The starting design was a nanobody (VHH) modelled against a bacterial thioredoxin, with its three CDRs spread over a surface of helices, strands and connecting loops.

Target sequence: MAIKTATDATFEELVLHADKPVVVDFWAVWCGPCRMVAPEMEKLAEKYEGSVDVVKVDIDANPQIQRAFNIMSIPTIAFFAPGKQPMGVVGFRPLEQLESQFGLAEYAKAGEAPAATQQPA

Starting nanobody: EVQLVESGGGLVQPGGSLRLSCAASGFTFSTSALSWVRQAPGKGLEWVATIGIFRDSKDYVDSVKGRFTISRDNAKKSLYLQMNSLRAEDTAVYYCARYSISPGEYEYRGQGTLVTVSS

The predicted pose of the binder on its target:
């Protein structure tokens, strides 16, 4: 899985200055519901490989990020895209809900059919 | 250069209302959490409210909950604080601030705006 970890030192380059859209998973070790988010982030990373990056941030280990975005509840899942306002949701959301809430369909890989399970005849 | 310019303060009676504004420039506004802090006469700075980069992400010090509303307009690069049901203890100079990941500190660059609540 190509999910990256960002820190206080790397977040600006990996997320804010990225030239691709980025989905960010803000989590912490004490967060029980955050474990449900991890499989959905893996699904997202596979489906949008090359088009949307997935990054995770441990807010306990990265207090400057936590403060800079006012992350007060976790899990928080956020979407940063060039030219768009950031979006976010608090709490667990399955991939399909994240796709609709963040409008991810427009970032589906160019020239690739939706989902690898079917090609049009 | 980061600039944060506060306005909208004034003299108001207890129970009154004011709306503070903060005009921002010199940074990417839409990706910065923004805060209001205040300094009462002879006191240190007190955090009042923060709005995150998602409009539903708002937090307030307990003493202002239900009375103050923080908001932002990313198109106008402006931060607001609607203050209702004002009390004498709300008297302070109010500053807007952003938190910079590097070097990890609050930036408050303006002179603030004075709110005086007095009968």
């Amino acid at each position: 899985m190509a999910i990256k970890t960002a820190t206080d030192a790397t977040f600006e380059e990996l997320v804010l200055h990225a030239d691709k859209p980025v989905v960010v998973d803000f989590w912490a070790v004490w967060c029980g519901p955050c474990r449900m988010v991890a499989p959905e982030m893996e699904k997202l990373a596979e489906k949008y490989e090359g088009s949307v990056d997935v990054v995770k941030v441990d807010i306990d280990a990265n207090p400057q990020i936590q403060r800079a975005f006012n992350i007060m509840s976790i899990p928080t899942i956020a979407f940063f895209a060039p030219g768009k306002q950031p979006m976010g949701v608090v709490g667990f959301r399955p991939l399909e809900q994240l796709e609709s809430q963040f409008g991810l369909a427009e970032y589906a890989k160019a020239g690739e059919a939706p989902a690898a399970t079917q090609q049009p005849a | 250069e980061v600039q944060l310019v506060e306005s909208g303060g004034g003299l108001v009676q207890p129970g009154g209302s004011l709306r503070l504004s903060c005009a921002a420039s010199g940074f990417t506004f839409s990706t910065s959490a923004l805060s209001w802090v205040r300094q009462a006469p002879g006191k240190g700075l007190e955090w009042v409210a923060t709005i995150g980069i998602f409009r539903d992400s708002k937090d307030y010090v307990d003493s202002v909950k239900g009375r103050f509303t923080i908001s932002r307009d990313n198109a106008k690069k402006s931060l607001y604080l609607q203050m209702n049901s004002l009390r004498a203890e709300d008297t302070a100079v109010y500053y807007c601030a952003r938190y910079s990941i590097s070097p990890g500190e609050y930036e408050y660059r303006g002179q603030g705006t004075l709110v005086t609540v007095s009968s």

Numbering is sequential along each chain and follows no antibody scheme. In CDR3, I101 lay against target D8, F11, I65, A68 and F69, with Y99 alongside on Q64, R67 and A68. In CDR2, I53 and F54 covered a largely nonpolar target patch around F69 and P86, while T50 and S57 met target N70. CDR1 contributed T31 and A33. All structures and binding outcomes here were predicted by computation, and none was measured. Each variant was made from the best design so far, the template.

## Variant 1: P103T

P103, in CDR3, only grazed target Q64. With threonine there, the variant was predicted to perform on par with the template, which was kept. T103 was just as peripheral. Elsewhere, binder I101 gained a backbone hydrogen bond to target Q64 and binder A33 lost its bond to target A68, among shifts that apparently balanced out.

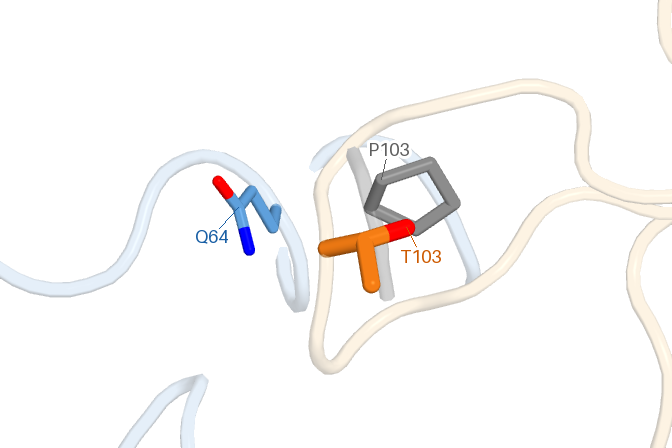
P103T beside target Q64, with the old side chain in gray, the new one in orange and the target in blue. Each close-up shows one of several predicted models, with close polar atoms joined by dashes; some don't hold up in repeat predictions, and the text doesn't count them.

## Variant 2: T31M + I101M

T31, in CDR1, rested on target P86, and I101 sat among target D8, F11, I65, A68 and F69. Together, the methionines appeared to disfavor predicted binding and were dropped. No reliable pose emerged. A long, flexible chain may fit the I101 site less well than compact isoleucine, but neither substitution was isolated.

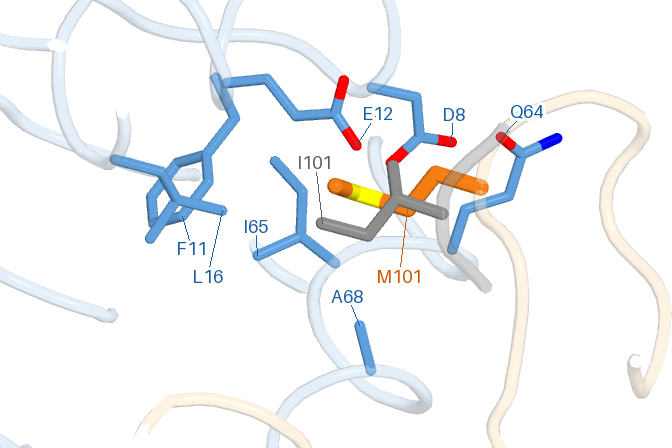
I101M among target residues including F11, I65 and A68.

## Variant 3: A33V + Y99N

A33 touched target A68 and F69, its backbone hydrogen-bonded to that of A68. Y99 lay along target Q64, R67 and A68 and hydrogen-bonded to R67. The variant's predicted interface was likely worse, so the template stayed. Its placement was uncertain: valine might crowd a close backbone approach, or asparagine might cover too little of the helix.

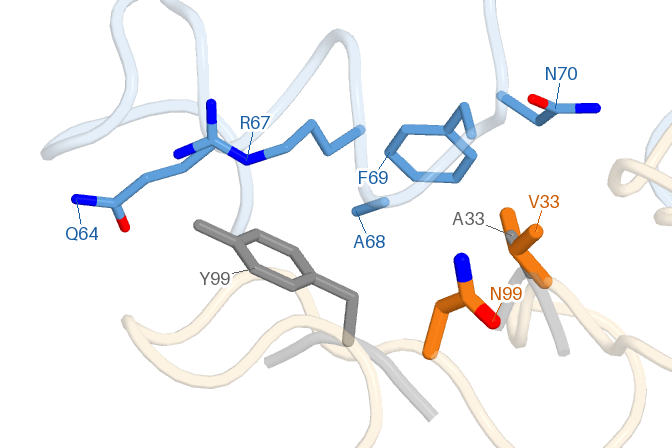
A33V + Y99N with target Q64 and R67 through N70.

## Variant 4: T31P + I51F + F54M

T31 contacted target P86. In CDR2, I51 brushed target N70 and F54 covered target A78, P86, M87 and G88. This variant was predicted to perform worse than the template and was set aside. Without a dependable pose, contacts could not explain why, though proline and a bulkier residue at 51 could each have distorted a loop.

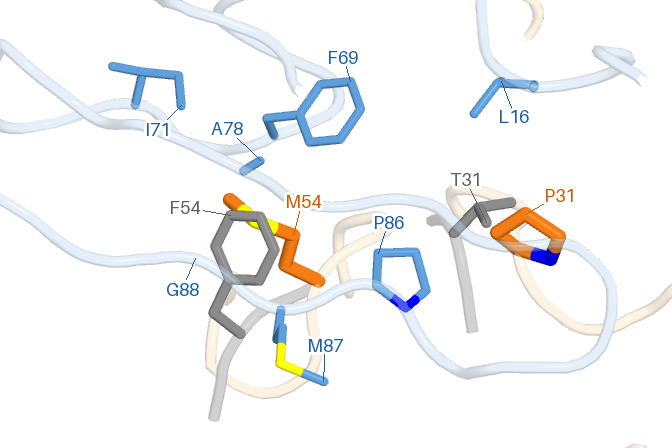
F54M and T31P near target residues including L16, F69, A78 and P86.

## Variant 5: S30F + T31V + I101Q

In CDR1, S30 just reached target P86 and T31 leaned on it, while I101 occupied the site around target F11 and I65. As a set, the substitutions appeared to disfavor modelled binding and were not kept. The binder could not be placed with confidence. Burying a polar amide at 101 was a plausible cost, though the CDR1 changes may have contributed.

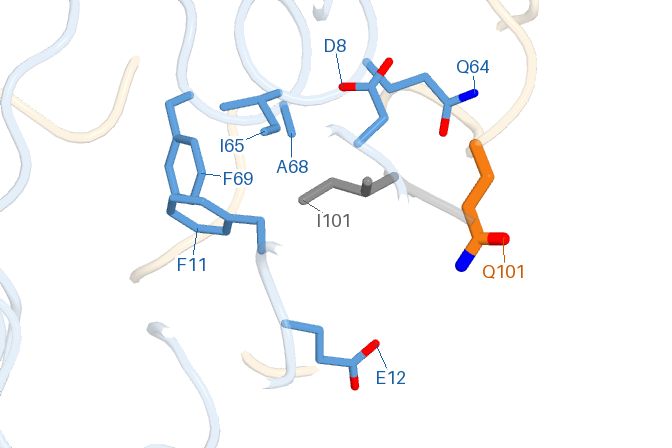
I101Q amid target residues including F11, I65 and F69.

## Variant 6: F54L + S57G

F54 lay over target A78, P86, M87 and G88, and S57 hydrogen-bonded to both the backbone and side chain of target N70. The predicted interface was likely better, and this variant became the template.

L54 kept the ring's partners and added target F69, while G57 gave up the serine's bonds. New hydrogen bonds joined the backbones of binder I53 and target A68, the binder K58 backbone and target N70, and binder N74 and target Q85. Binder A33 lost its backbone bond and its contact with target F69, and binder T50 left target N70. The two smaller residues perhaps let CDR2 settle its backbone closer.

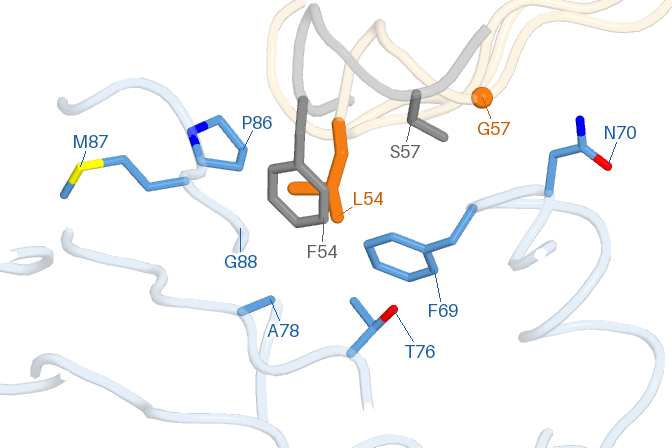
F54L + S57G with target residues including F69, N70 and P86.

## Variant 7: K58T

K58, in CDR2, held target N70 through a backbone hydrogen bond. The threonine variant was predicted to perform about as well as the template, so lysine stayed. T58 made the same bond, which suggested that the side chain mattered little to this contact.

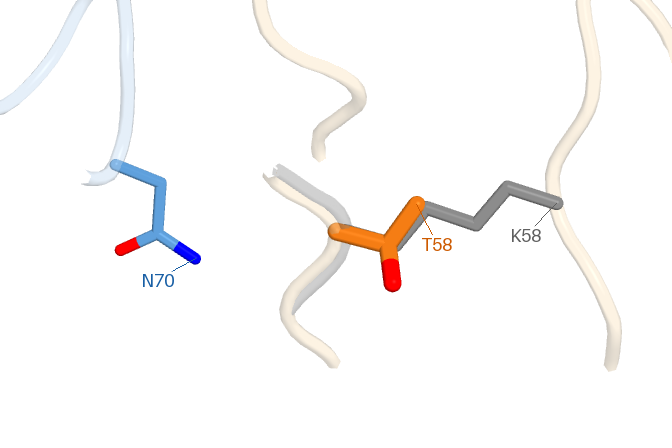
K58T next to target N70.

## Variant 8: T31D + Y99F

T31 now rested on target L16, and Y99 lay against target Q64, R67 and A68, hydrogen-bonding to the Q64 backbone. Taken together, the substitutions appeared to disfavor predicted binding strongly and were discarded. No trustworthy pose remained. A charge beside nonpolar target L16 could have been costly, and the pair did not show whether losing the tyrosine hydroxyl mattered.

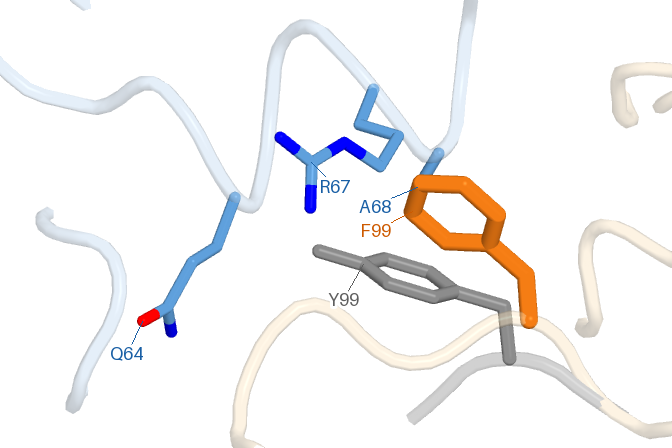
Y99F, laid onto the earlier design's pose, with target Q64, R67 and A68.

## Variant 9: L54V

L54 spanned target F69, A78, P86, M87 and G88. With valine, the modelled interface was likely far worse, and leucine was retained. The pose was unresolved, but valine is shorter and branches nearer the backbone, so it probably could not reach across this patch.

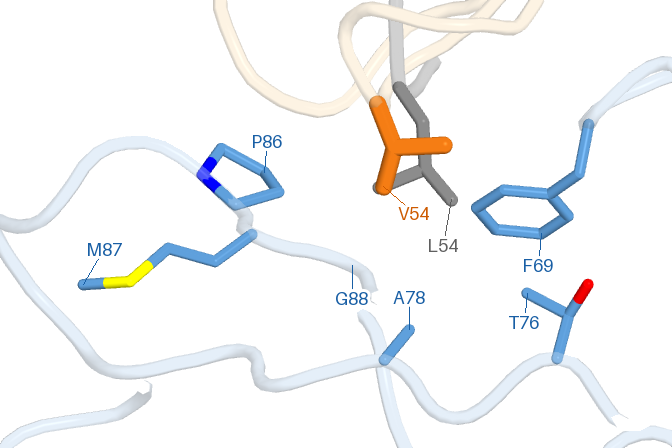
L54V facing target residues including F69, A78 and P86.

## Variant 10: Y99W

Y99 lined the target helix at Q64, R67 and A68 and bonded to the Q64 backbone. The tryptophan variant was predicted to perform far worse than the template and was dropped. It had no well-defined placement. Aromatic character alone seemed insufficient, perhaps because the double ring was too large for the space.

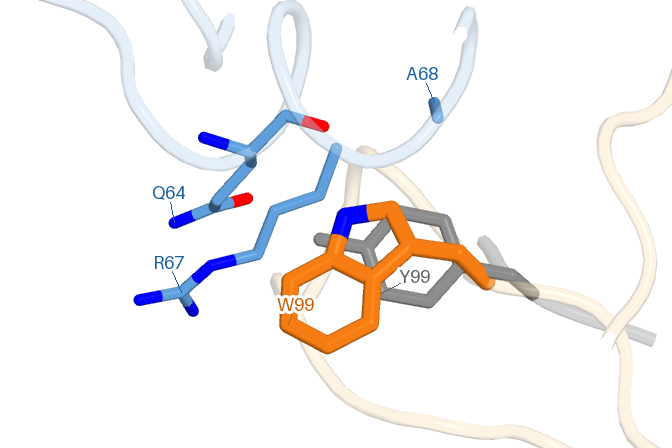
Y99W beside target Q64, R67 and A68.

## Variant 11: I53V + I101L

I53 touched target F69 and P86 and shared a backbone hydrogen bond with A68. I101 contacted target D8, F11, E12, Q64, I65 and A68, with backbone bonds to E12 and Q64. The pair appeared to disfavor computed binding heavily and was not carried forward. No convincing pose was found. Since both substitutions preserved hydrophobicity, size or branching probably mattered at one or both sites.

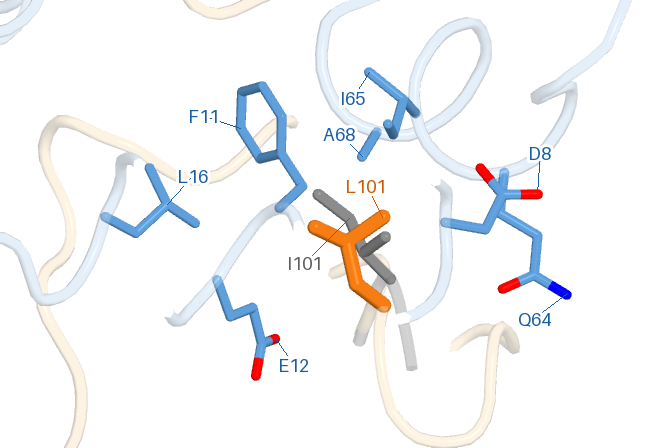
I101L among target residues including F11, E12, Q64 and I65.

## Variant 12: T31F + R55F

T31 leaned on target L16, and R55, in CDR2, scarcely reached target Q85. The predicted interface was likely better than the template's, and both substitutions were carried forward. F31 bridged target L16, F80 and P86, while F55 lay on the target strands at T76, G88, V89 and V90. Each ring covered additional, largely nonpolar surface, so either or both could account for the gain.

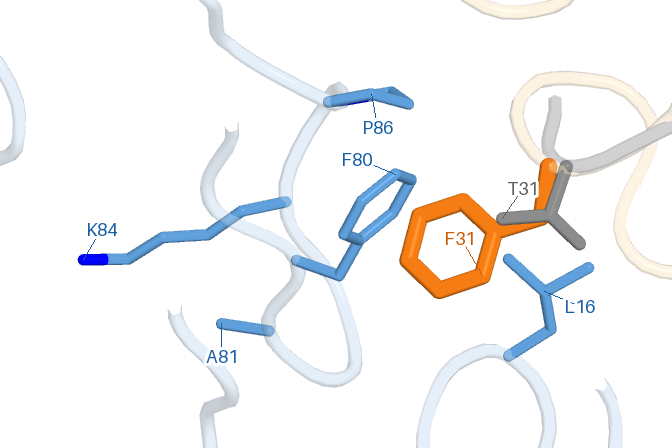
T31F with target residues including L16, F80 and P86.

## Variant 13: F31L + K58Y

F31 contacted target L16, F80 and P86, and the K58 backbone bonded to target N70. This variant was predicted to perform far worse, leaving the template unchanged. L31 kept target F80 and P86 but lost L16, whereas Y58 preserved the backbone bond. That pointed to lost reach at 31, although a cost from the tyrosine could not be excluded.

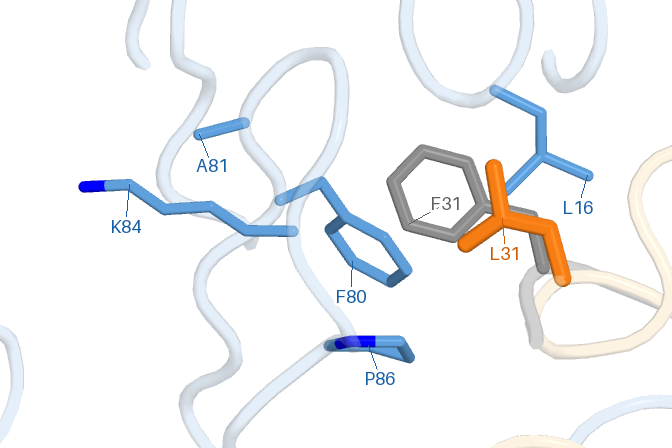
F31L near target residues including L16, F80 and P86.

## Variant 14: G52A

G52, in CDR2, made only glancing contact with target A68. Taken on its own, G52A appeared to favor predicted binding, and it joined the template. The new methyl group met target F69, binder I53 gained packing against target A68, and binder L54 lost target A78. Alanine probably filled a small gap and may also have stiffened the loop.

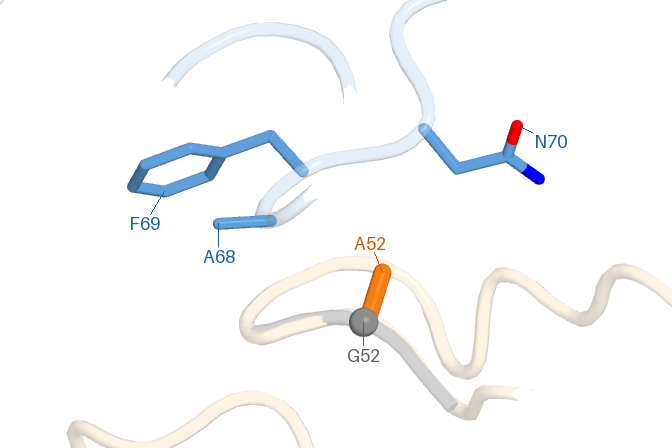
G52A beside target A68, F69 and N70.

## Variant 15: L54Y + Y99R

L54 sat on target F69, P86 and M87, while Y99 touched target R67 and A68 and bonded to the Q64 backbone. The computed interface was likely far worse, and the template stood. With the pose uncertain, two explanations remained open: a bulky, polar-tipped ring in the leucine's site, or a positive charge beside target R67.

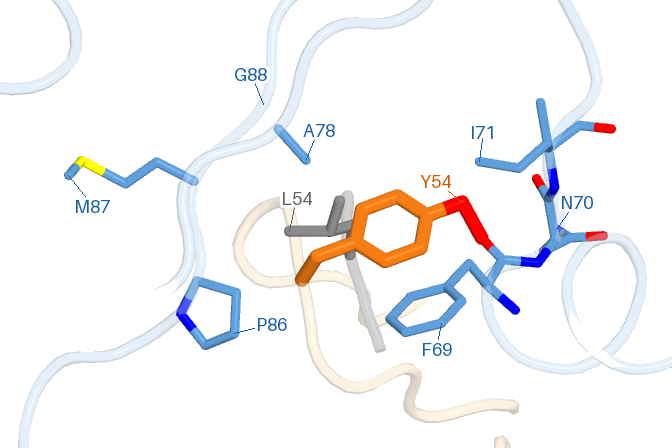
L54Y facing target residues including F69, P86 and M87.

## Variant 16: Y99F + P103T + Y106L

All three positions were in CDR3. Y99 lay on target R67 and A68 and bonded to the Q64 backbone, P103 skimmed target Q64, and Y106 hydrogen-bonded to target R67. The variant was predicted to perform better and became the template.

F99 lay against target Q64, R67 and A68, T103 remained marginal, and L106 had no consistent target contact. The two lost hydrogen bonds thus seemed dispensable here, but the contacts did not clearly explain the gain. P103T alone had been about neutral on an earlier template, and the tolerance of F99 made T31D the likelier liability in variant 8.

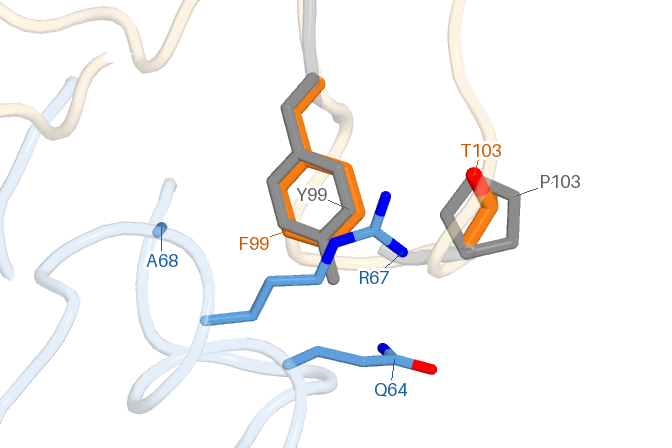
Y99F and P103T with target Q64, R67 and A68.

## Variant 17: A52V + L54F

A52 touched target F69, and L54 contacted target F69, P86 and M87. Together, the substitutions appeared to disfavor predicted binding strongly and were not kept. The binder adopted a different pose, with V52 on target L16 and F69 and F54 displaced to target Q64. Phenylalanine had fitted at 54 in the starting design, so the added bulk at 52, or both enlargements in this remodelled loop, may have forced the move.

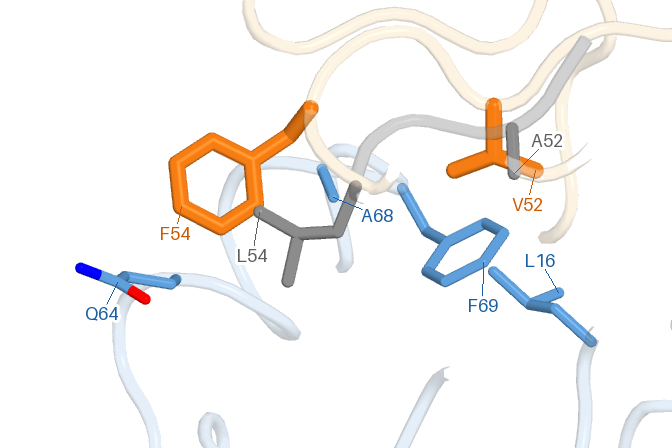
L54F + A52V, with the old binder laid onto the new pose, near target L16, Q64, A68 and F69.

## What this target wants

The best design was variant 16, carrying T31F + G52A + F54L + R55F + S57G + Y99F + P103T + Y106L. It was predicted to be far better than the start, with a confidently modelled interface.

Final nanobody: EVQLVESGGGLVQPGGSLRLSCAASGFTFSFSALSWVRQAPGKGLEWVATIAILFDGKDYVDSVKGRFTISRDNAKKSLYLQMNSLRAEDTAVYYCARFSISTGELEYRGQGTLVTVSS

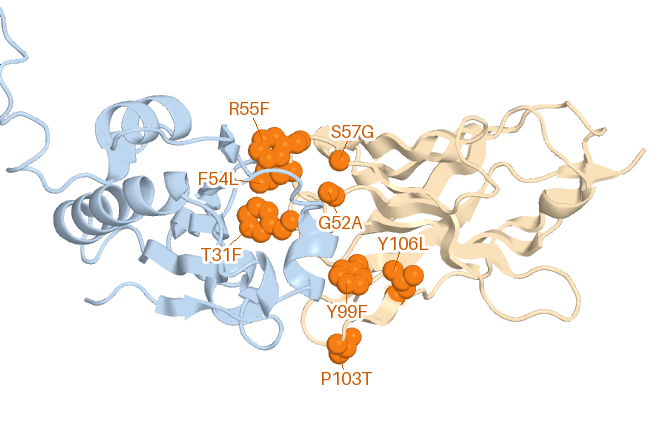
The whole final complex, with the target in pale blue, the binder in pale orange and side chains that differ from the start as orange spheres.

The predictions favored closely fitted nonpolar side chains, supported by backbone hydrogen bonds from binder I53 and I101. Around target F69 and P86, that meant a small alanine at binder position 52, isoleucine at 53 and leucine at 54. Phenylalanines at 31 and 55, introduced together, extended the cover from target L16 and F80 to the strand at V89 and V90. On the helical side, binder I101 filled the site by target F11 and I65, binder S102 hydrogen-bonded to target E12, and a single aromatic ring at 99 suited target Q64, R67 and A68.

The predictions argued most directly against valine at 54 and tryptophan at 99. On the less direct evidence of combined substitutions, they also disfavored replacing I101, shrinking F31 or I53, placing charge at 31 or 99, and enlarging 52 and 54 together.